# Fitting a minibinder to a ferredoxin

How can a small helical protein grip a surface that offers so few large side chains at its centre? The site on this target, a ferredoxin from Pseudomonadota, includes a loop rich in glycine and cysteine, along with exposed leucines, phenylalanines and charged residues. A binder must cover nonpolar surface while accommodating backbone groups and charges that would otherwise face water.

All structures and binding outcomes here are computed predictions, with no experimental affinity measurements behind them.

Target sequence: MIQVTFITNGGKTVQAPPDSNLLRVSLREHGGIPFKCGGGLCGTCKCKVEQGRENTDAVKAKEKRHLSAEELEAGYRMACQTFVKGDVSVSW

Starting binder, 66 residues: SDDNPEEKSEIPGLEPVDWFMVKRQIRIGKRMGHSDDEIIDAIAEVGRHPQEIMNRISALVERMPP

Here is the predicted structure of the unmutated complex.
Amino acid sequence: MIQVTFITNGGKTVQAPPDSNLLRVSLREHGGIPFKCGGGLCGTCKCKVEQGRENTDAVKAKEKRHLSAEELEAGYRMACQTFVKGDVSVSW
Amino acid sequence: SDDNPEEKSEIPGLEPVDWFMVKRQIRIGKRMGHSDDEIIDAIAEVGRHPQEIMNRISALVERMPP
């Protein structure tokens, strides 16, 4: 199991299987990441990976349509497109 | 009404949270003017659904109104 910490939701920390989809973890565990479509079409699931960026998968083409190069370099990801293989903490 | 993430799936084998997300992906995709194929592809890219479930999702996309 890996840990996901939702900083903006009072530091709520939950466990999830490795390689879990970040938005689905948030929905299942009431993490609070904002979302609308859940599929990368609308861009509303933006979050910042504060800790554990090395534990996220590669940035996807759909994310680049909604996030600037500066946001990507700062650690912003679309939660619906992000899979996590180790501990992370996120804010939004 | 379809914003209940605890609602039981109409597709056998699909957990409630995934059912909630699939319904939103379809509804919002259609509202934004995406084709059925674009919506299906977007669901498949991140859903990691078994092919049997993905076939049922595809049929649902085709029969749901815009």

Each step edits the parent, meaning the best design so far.

## Step 1: V17I

How does V17I affect the thermodynamic favourability of binding?

Prediction: It goes up. In the binder's first helix, isoleucine meets target L27 and R28, as valine does, and its extra carbon may fill that space better. The gain comes although binder M21 loses target L23 and the backbone of binder G47 loses a hydrogen bond to target R24. V17I is carried forward.

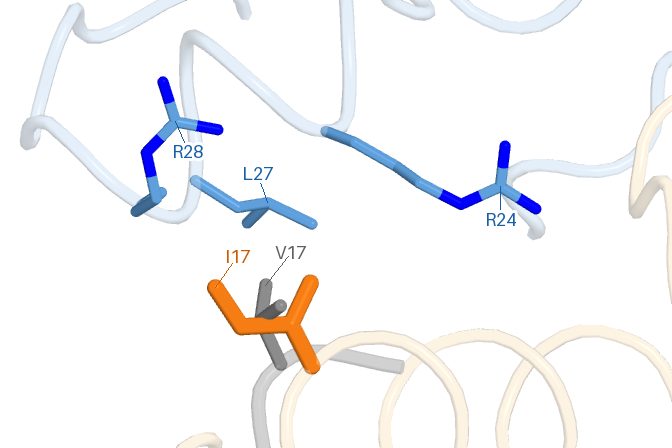
V17I beside target R24, L27 and R28, with the old side chain in gray, the new one in orange and target residues in blue. The close-ups each come from a single predicted structure, whose polar contacts are dashed; the text goes by what most predictions agree on, which may be fewer bonds.

## Step 2: R24F and H34M

Do R24F and H34M disrupt the binder's association with the target?

Prediction: Yes, severely. Binder R24, in helix 1, lies against target F35 and hydrogen-bonds to the K36 backbone. Phenylalanine touches target F35, K36 and C37, but its ring cannot donate that bond. Binder loop position 34 keeps target L41, while binder F20 loses target F35. The missing bond is a plausible cause, though neither edit is isolated. The parent stays.

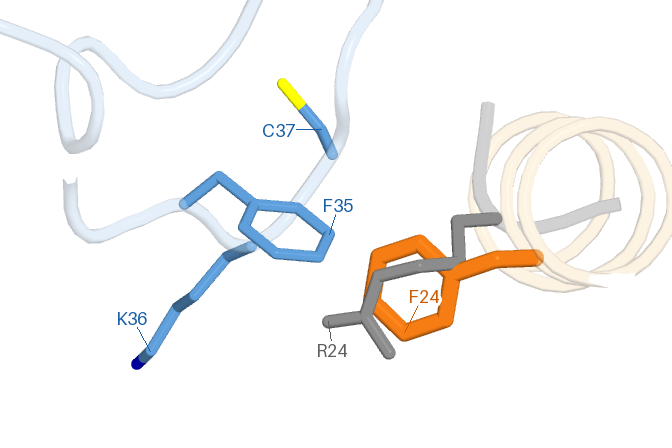
R24F beside target F35, K36 and C37.

## Step 3: E45D and R48N

Do E45D and R48N strengthen or weaken the complex?

Prediction: They weaken it. The shorter acid at position 45, in helix 2, keeps the salt bridge to target K62. In the following loop, asparagine gives up both of binder R48's interactions, a salt bridge to target D19 and contact with target F83, which probably accounts for the decline. Neither edit is kept.

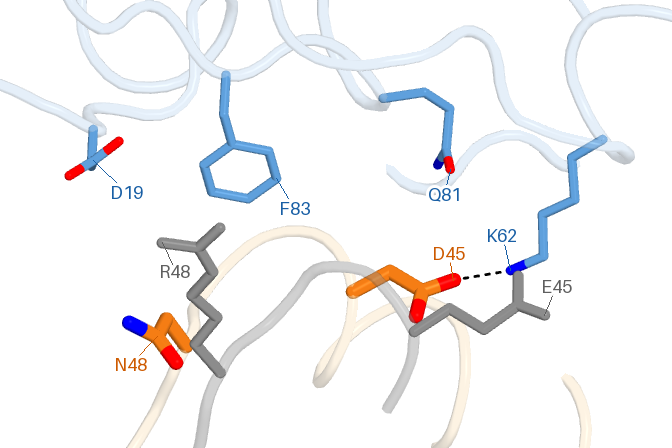
E45D and R48N with target D19, K62, Q81 and F83.

## Step 4: Q25I and E45S

Do Q25I and E45S make the binder–target association less stable?

Prediction: No, it becomes more stable. In helix 1, isoleucine still covers target G38 and G39, though hydrogen bonds to the C37 and G38 backbone disappear. Serine trades the salt bridge with target K62 for simple contact and a hydrogen bond to target Q81. Binder V46 leaves target Q81 and F83, gaining G39 and a backbone hydrogen bond to target N21. The helices may sit better, but neither edit can be credited alone. Both join the parent.

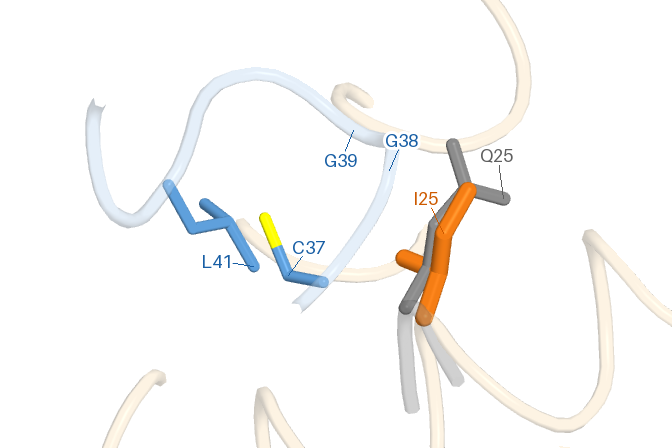
Q25I beside target C37, G38, G39 and L41.

## Step 5: I17Y and F20Y

What do I17Y and F20Y do to the favourability of binding?

Prediction: It falls sharply. In helix 1, Y17 keeps target L27 and R28 but loses the contact isoleucine now makes with target R24. Binder Y20 touches target L27 and F35, as phenylalanine does. A bulky ring may fit poorly at 17, although the pair leaves this unsettled. The parent is retained.

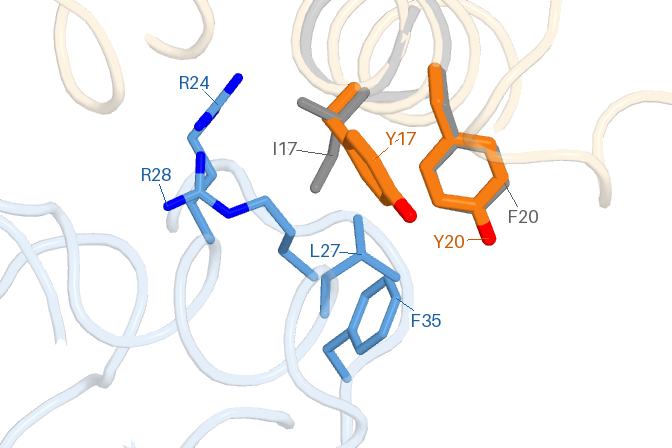
I17Y and F20Y with target R24, L27, R28 and F35.

## Step 6: D18Y and V46Y

Do D18Y and V46Y disrupt association?

Prediction: Yes, severely. In the parent, D18 in helix 1 forms a salt bridge with target R24, and V46 in helix 2 rests on target G39 and C80. The edited binder cannot be placed reliably, so its contacts are unknown. Lost charge and added bulk are both possible causes. Both edits are dropped.

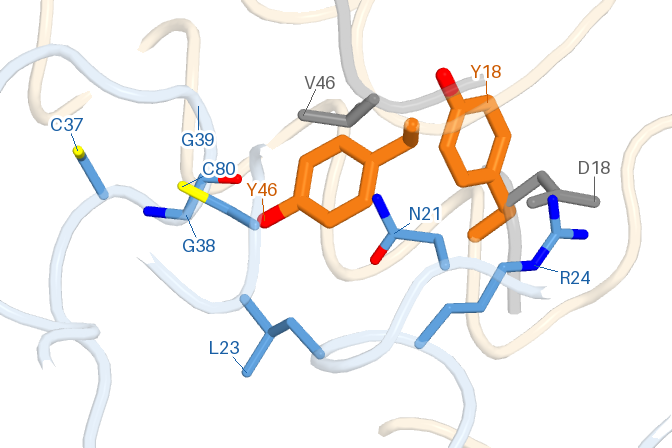
V46Y and D18Y with target residues including N21, R24, G39 and C80.

## Step 7: V46E

Does V46E strengthen or weaken the complex?

Prediction: It weakens it greatly. Glutamate keeps valine's partners and adds a salt bridge to target R24 and a hydrogen bond to the target G39 backbone. However, binder E15 loses its own bridge to that arginine, and binder I25 loses target G39. Stripping water from a carboxylate may also cost more than the new bonds repay. Valine stays.

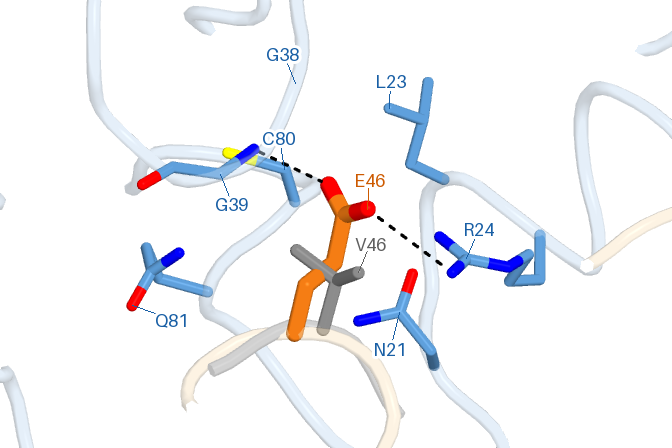
V46E with target residues including R24, G38, G39 and C80.

## Step 8: A42W

Does A42W make the association less stable?

Prediction: Yes, it becomes less stable. Alanine in helix 2 sits against target G39 and L41, and tryptophan also reaches G40 and K62. Meanwhile binder R24 loses packing against target K36, and binder M32 shifts from target C42 to L41. The large ring may unsettle the fit along the loop, so more contact need not help. The parent stands.

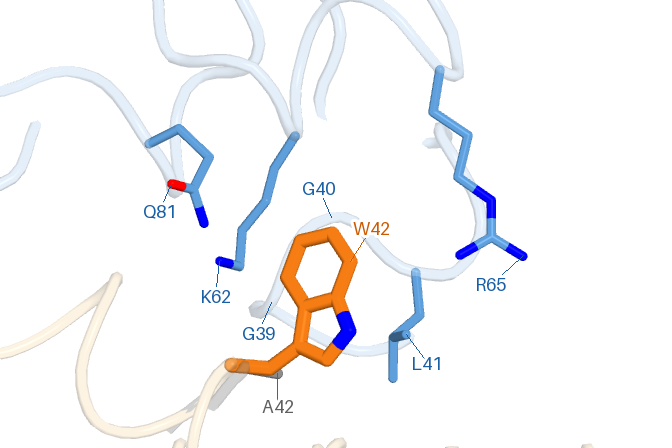
A42W with target residues including G39, G40, L41 and K62.

## Step 9: I25V and V46Y

How do I25V and V46Y affect the favourability of binding?

Prediction: It goes down. Valine at 25 only grazes the target glycines that isoleucine covers. Tyrosine at 46 keeps target N21 and C80 but exchanges G39 for target L23 and R24. Both positions thus loosen their hold on the glycine loop, which may explain the loss. Neither edit is carried forward.

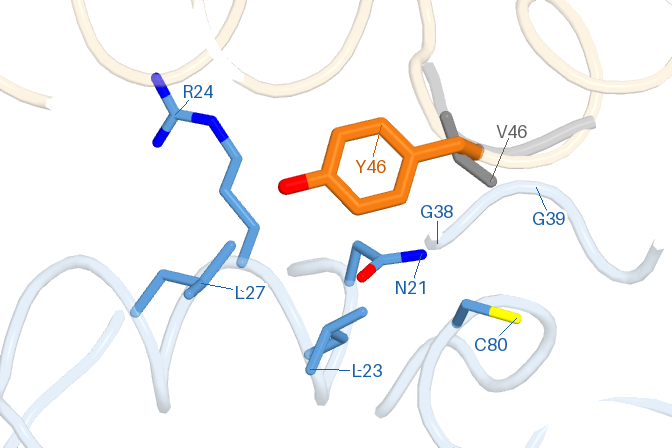
V46Y with target residues including N21, L23, R24 and C80.

## Step 10: D18N and D41E

Do D18N and D41E disrupt association with the target?

Prediction: Yes, severely. Binder D18 pairs with target R24, and binder D41, in helix 2, with target K62. One edit removes a charge, the other lengthens an acid, and no trustworthy arrangement of the complex emerges. Step 6 also removes D18 and ends the same way, which implicates that charge without isolating it. The parent stays.

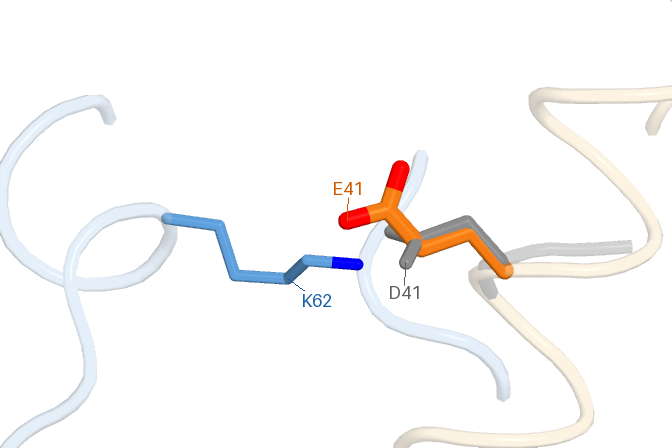
D41E beside target K62.

## Step 11: I40R and H49Y

Do I40R and H49Y strengthen or weaken the complex?

Prediction: They strengthen it. Neither position 40 in helix 2 nor position 49 in the following loop touches the target consistently, before or after, so contacts do not explain the gain. An effect on the binder's own fold is possible. Both edits enter the parent.

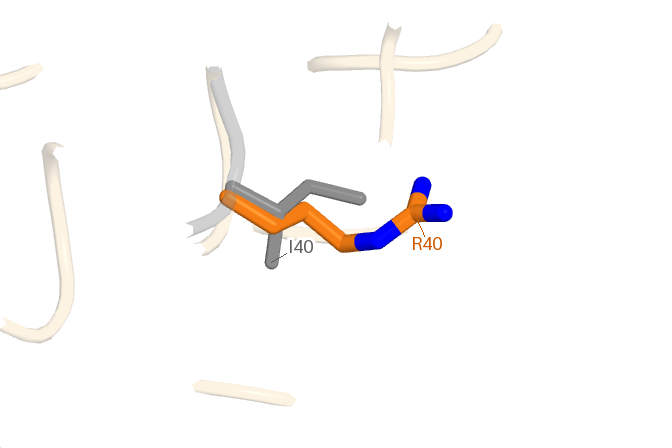
I40R, with no target residue near enough to draw.

## Step 12: E15R and R24K

Do E15R and R24K make the association less stable?

Prediction: Yes, stability falls. Binder loop residue E15 forms salt bridges with target R24 and R28, whereas arginine puts a like charge near target R24. Lysine at binder position 24 keeps target F35 but loses the hydrogen bond to the K36 backbone, as phenylalanine does in step 2. Either change could hurt, and neither is kept.

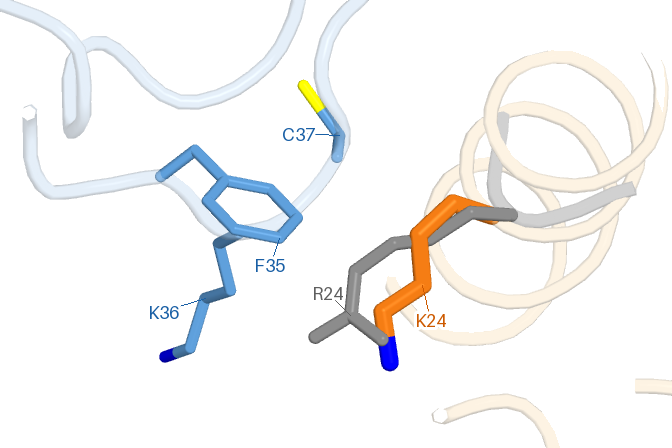
R24K beside target F35, K36 and C37.

## Step 13: F20Y

How is the favourability of binding affected by F20Y alone?

Prediction: It is essentially unaffected. Either ring rests on target L27 and F35, so the added hydroxyl appears tolerated. This points to I17Y as the likelier problem in step 5, although the parent has since changed. F20 stays.

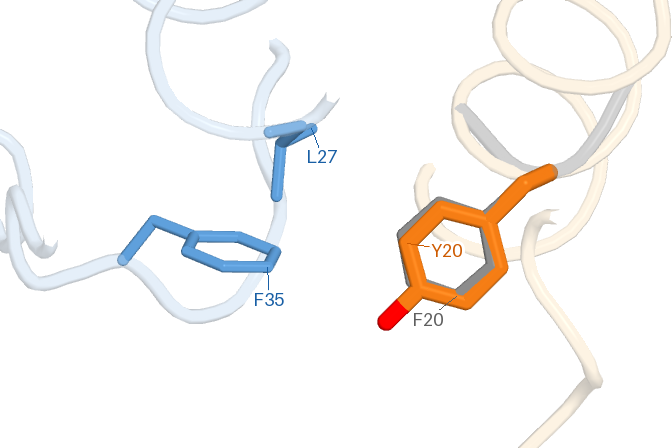
F20Y beside target L27 and F35.

## Step 14: Q51K

Does Q51K disrupt association?

Prediction: No, association is about the same. Position 51 lies in helix 3, where neither glutamine nor lysine has a lasting partner on the target, so the new charge probably goes unfelt. The edit is not retained.

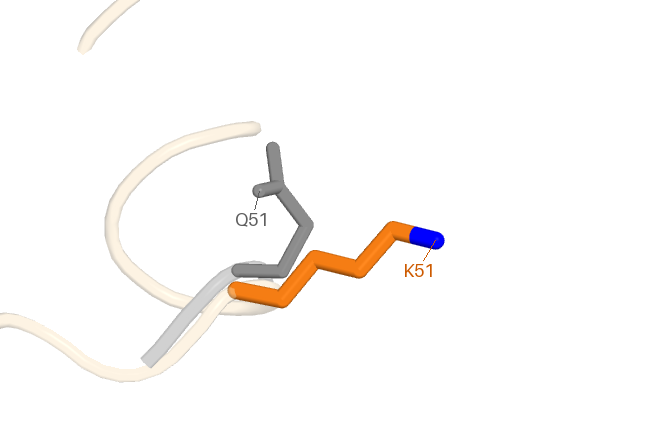
Q51K, with no target residue close enough to show.

## Step 15: F20Y and S58A

Do F20Y and S58A strengthen or weaken the complex?

Prediction: They do neither appreciably. Tyrosine again preserves contact with target L27 and F35. Position 58, in helix 3, stays clear of steady target contact with or without its hydroxyl. The parent is unchanged.

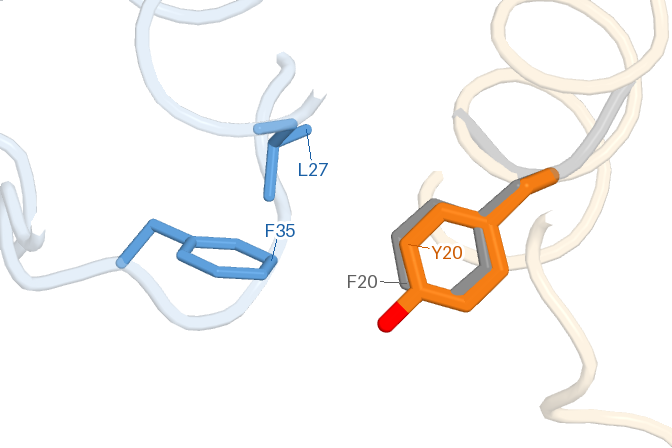
F20Y with target L27 and F35.

## Step 16: I28V

Does I28V make the association less stable?

Prediction: No, stability is about the same. Both branched side chains reach target K36 and C37 from helix 1, suggesting that isoleucine's extra carbon contributes little here. The parent keeps I28.

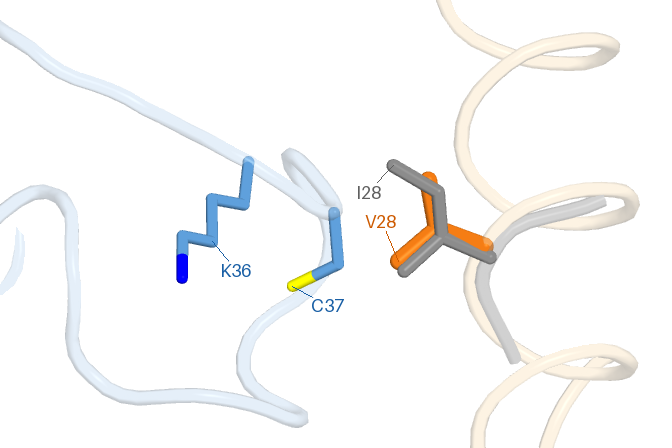
I28V beside target K36 and C37.

## Step 17: F20T and I25P

What happens to the favourability of binding with F20T and I25P?

Prediction: It drops steeply. Threonine loses target L27 and scarcely reaches F35. Proline touches target C37 instead of G38 and G39, and binder V46 loses its backbone hydrogen bond to target N21. Reduced nonpolar coverage may combine with distortion of helix 1, since proline lacks the amide hydrogen that helices rely on. Both edits are discarded.

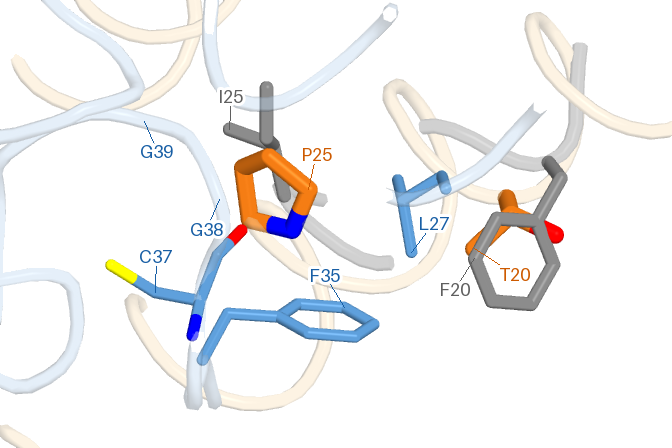
I25P and F20T with target L27, F35, C37, G38 and G39.

## Step 18: P5E and I17V

Do P5E and I17V disrupt association?

Prediction: No, it is little changed. Binder loop residue P5 has no consistent contact in the parent, and glutamate only brushes target H30. Valine at 17 keeps target R24 and L27 and adds R28. Isoleucine's advantage in step 1 may therefore depend on context, or P5E may offset its loss. The parent stays.

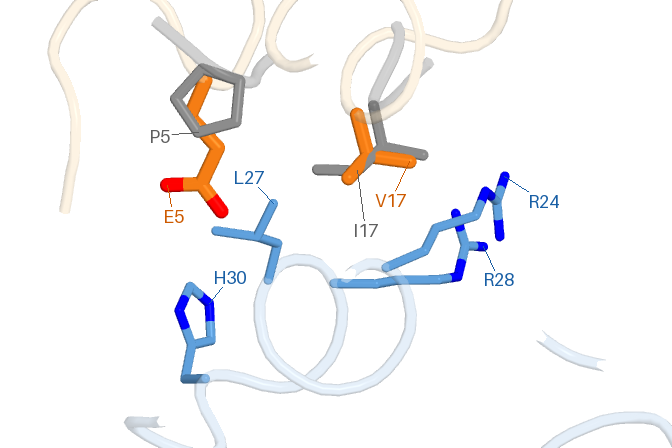
I17V and P5E with target R24, L27, R28 and H30.

## The resulting design

The best design is the one from step 11, carrying V17I, Q25I, I40R, E45S and H49Y. It is predicted to bind far better than the starting binder.

Final sequence: SDDNPEEKSEIPGLEPIDWFMVKRIIRIGKRMGHSDDEIRDAIASVGRYPQEIMNRISALVERMPP

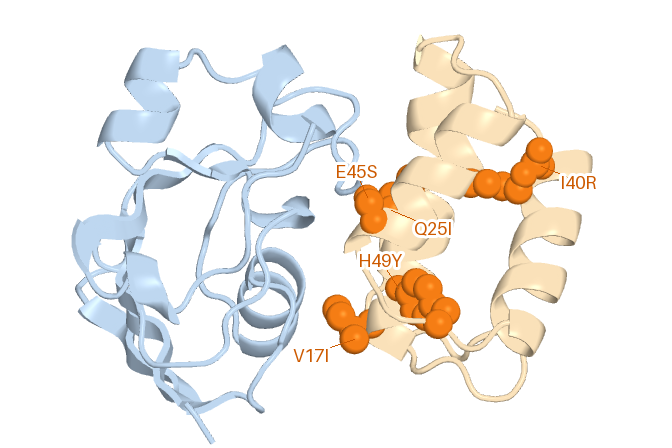
The whole final complex, with the target in pale blue, the binder in pale orange and side chains that differ from the start as orange spheres.

## What this target wants

The predictions favour a nonpolar face on helix 1. Binder position 17 suits a branched aliphatic residue, which joins M21 against target R24 and L27. Position 20 suits phenylalanine or tyrosine over target L27 and F35. Along the target's glycine-rich loop, the favoured design uses isoleucine at 25 and methionine at 32, with isoleucine or valine serving at 28. Helix 2 contributes compact residues: A42, S45 and V46.

Around this core, the predictions favour complementary polar groups. Binder E15 and D18 face the target's arginines, binder D41 faces target K62, and binder R48 pairs with target D19. Arginine at binder position 24 reaches the target K36 backbone. Support for these residues comes from paired edits, so their individual contributions remain inferred, and the benefit of R40 with Y49 remains unexplained.

The modelled outcomes argue against a large ring at 42 or an acid at 46, even when these add contacts. Less directly, they argue against tyrosine at 17 or 46, a small polar residue at 20, proline within helix 1, and removing or reversing the charges that face target R24.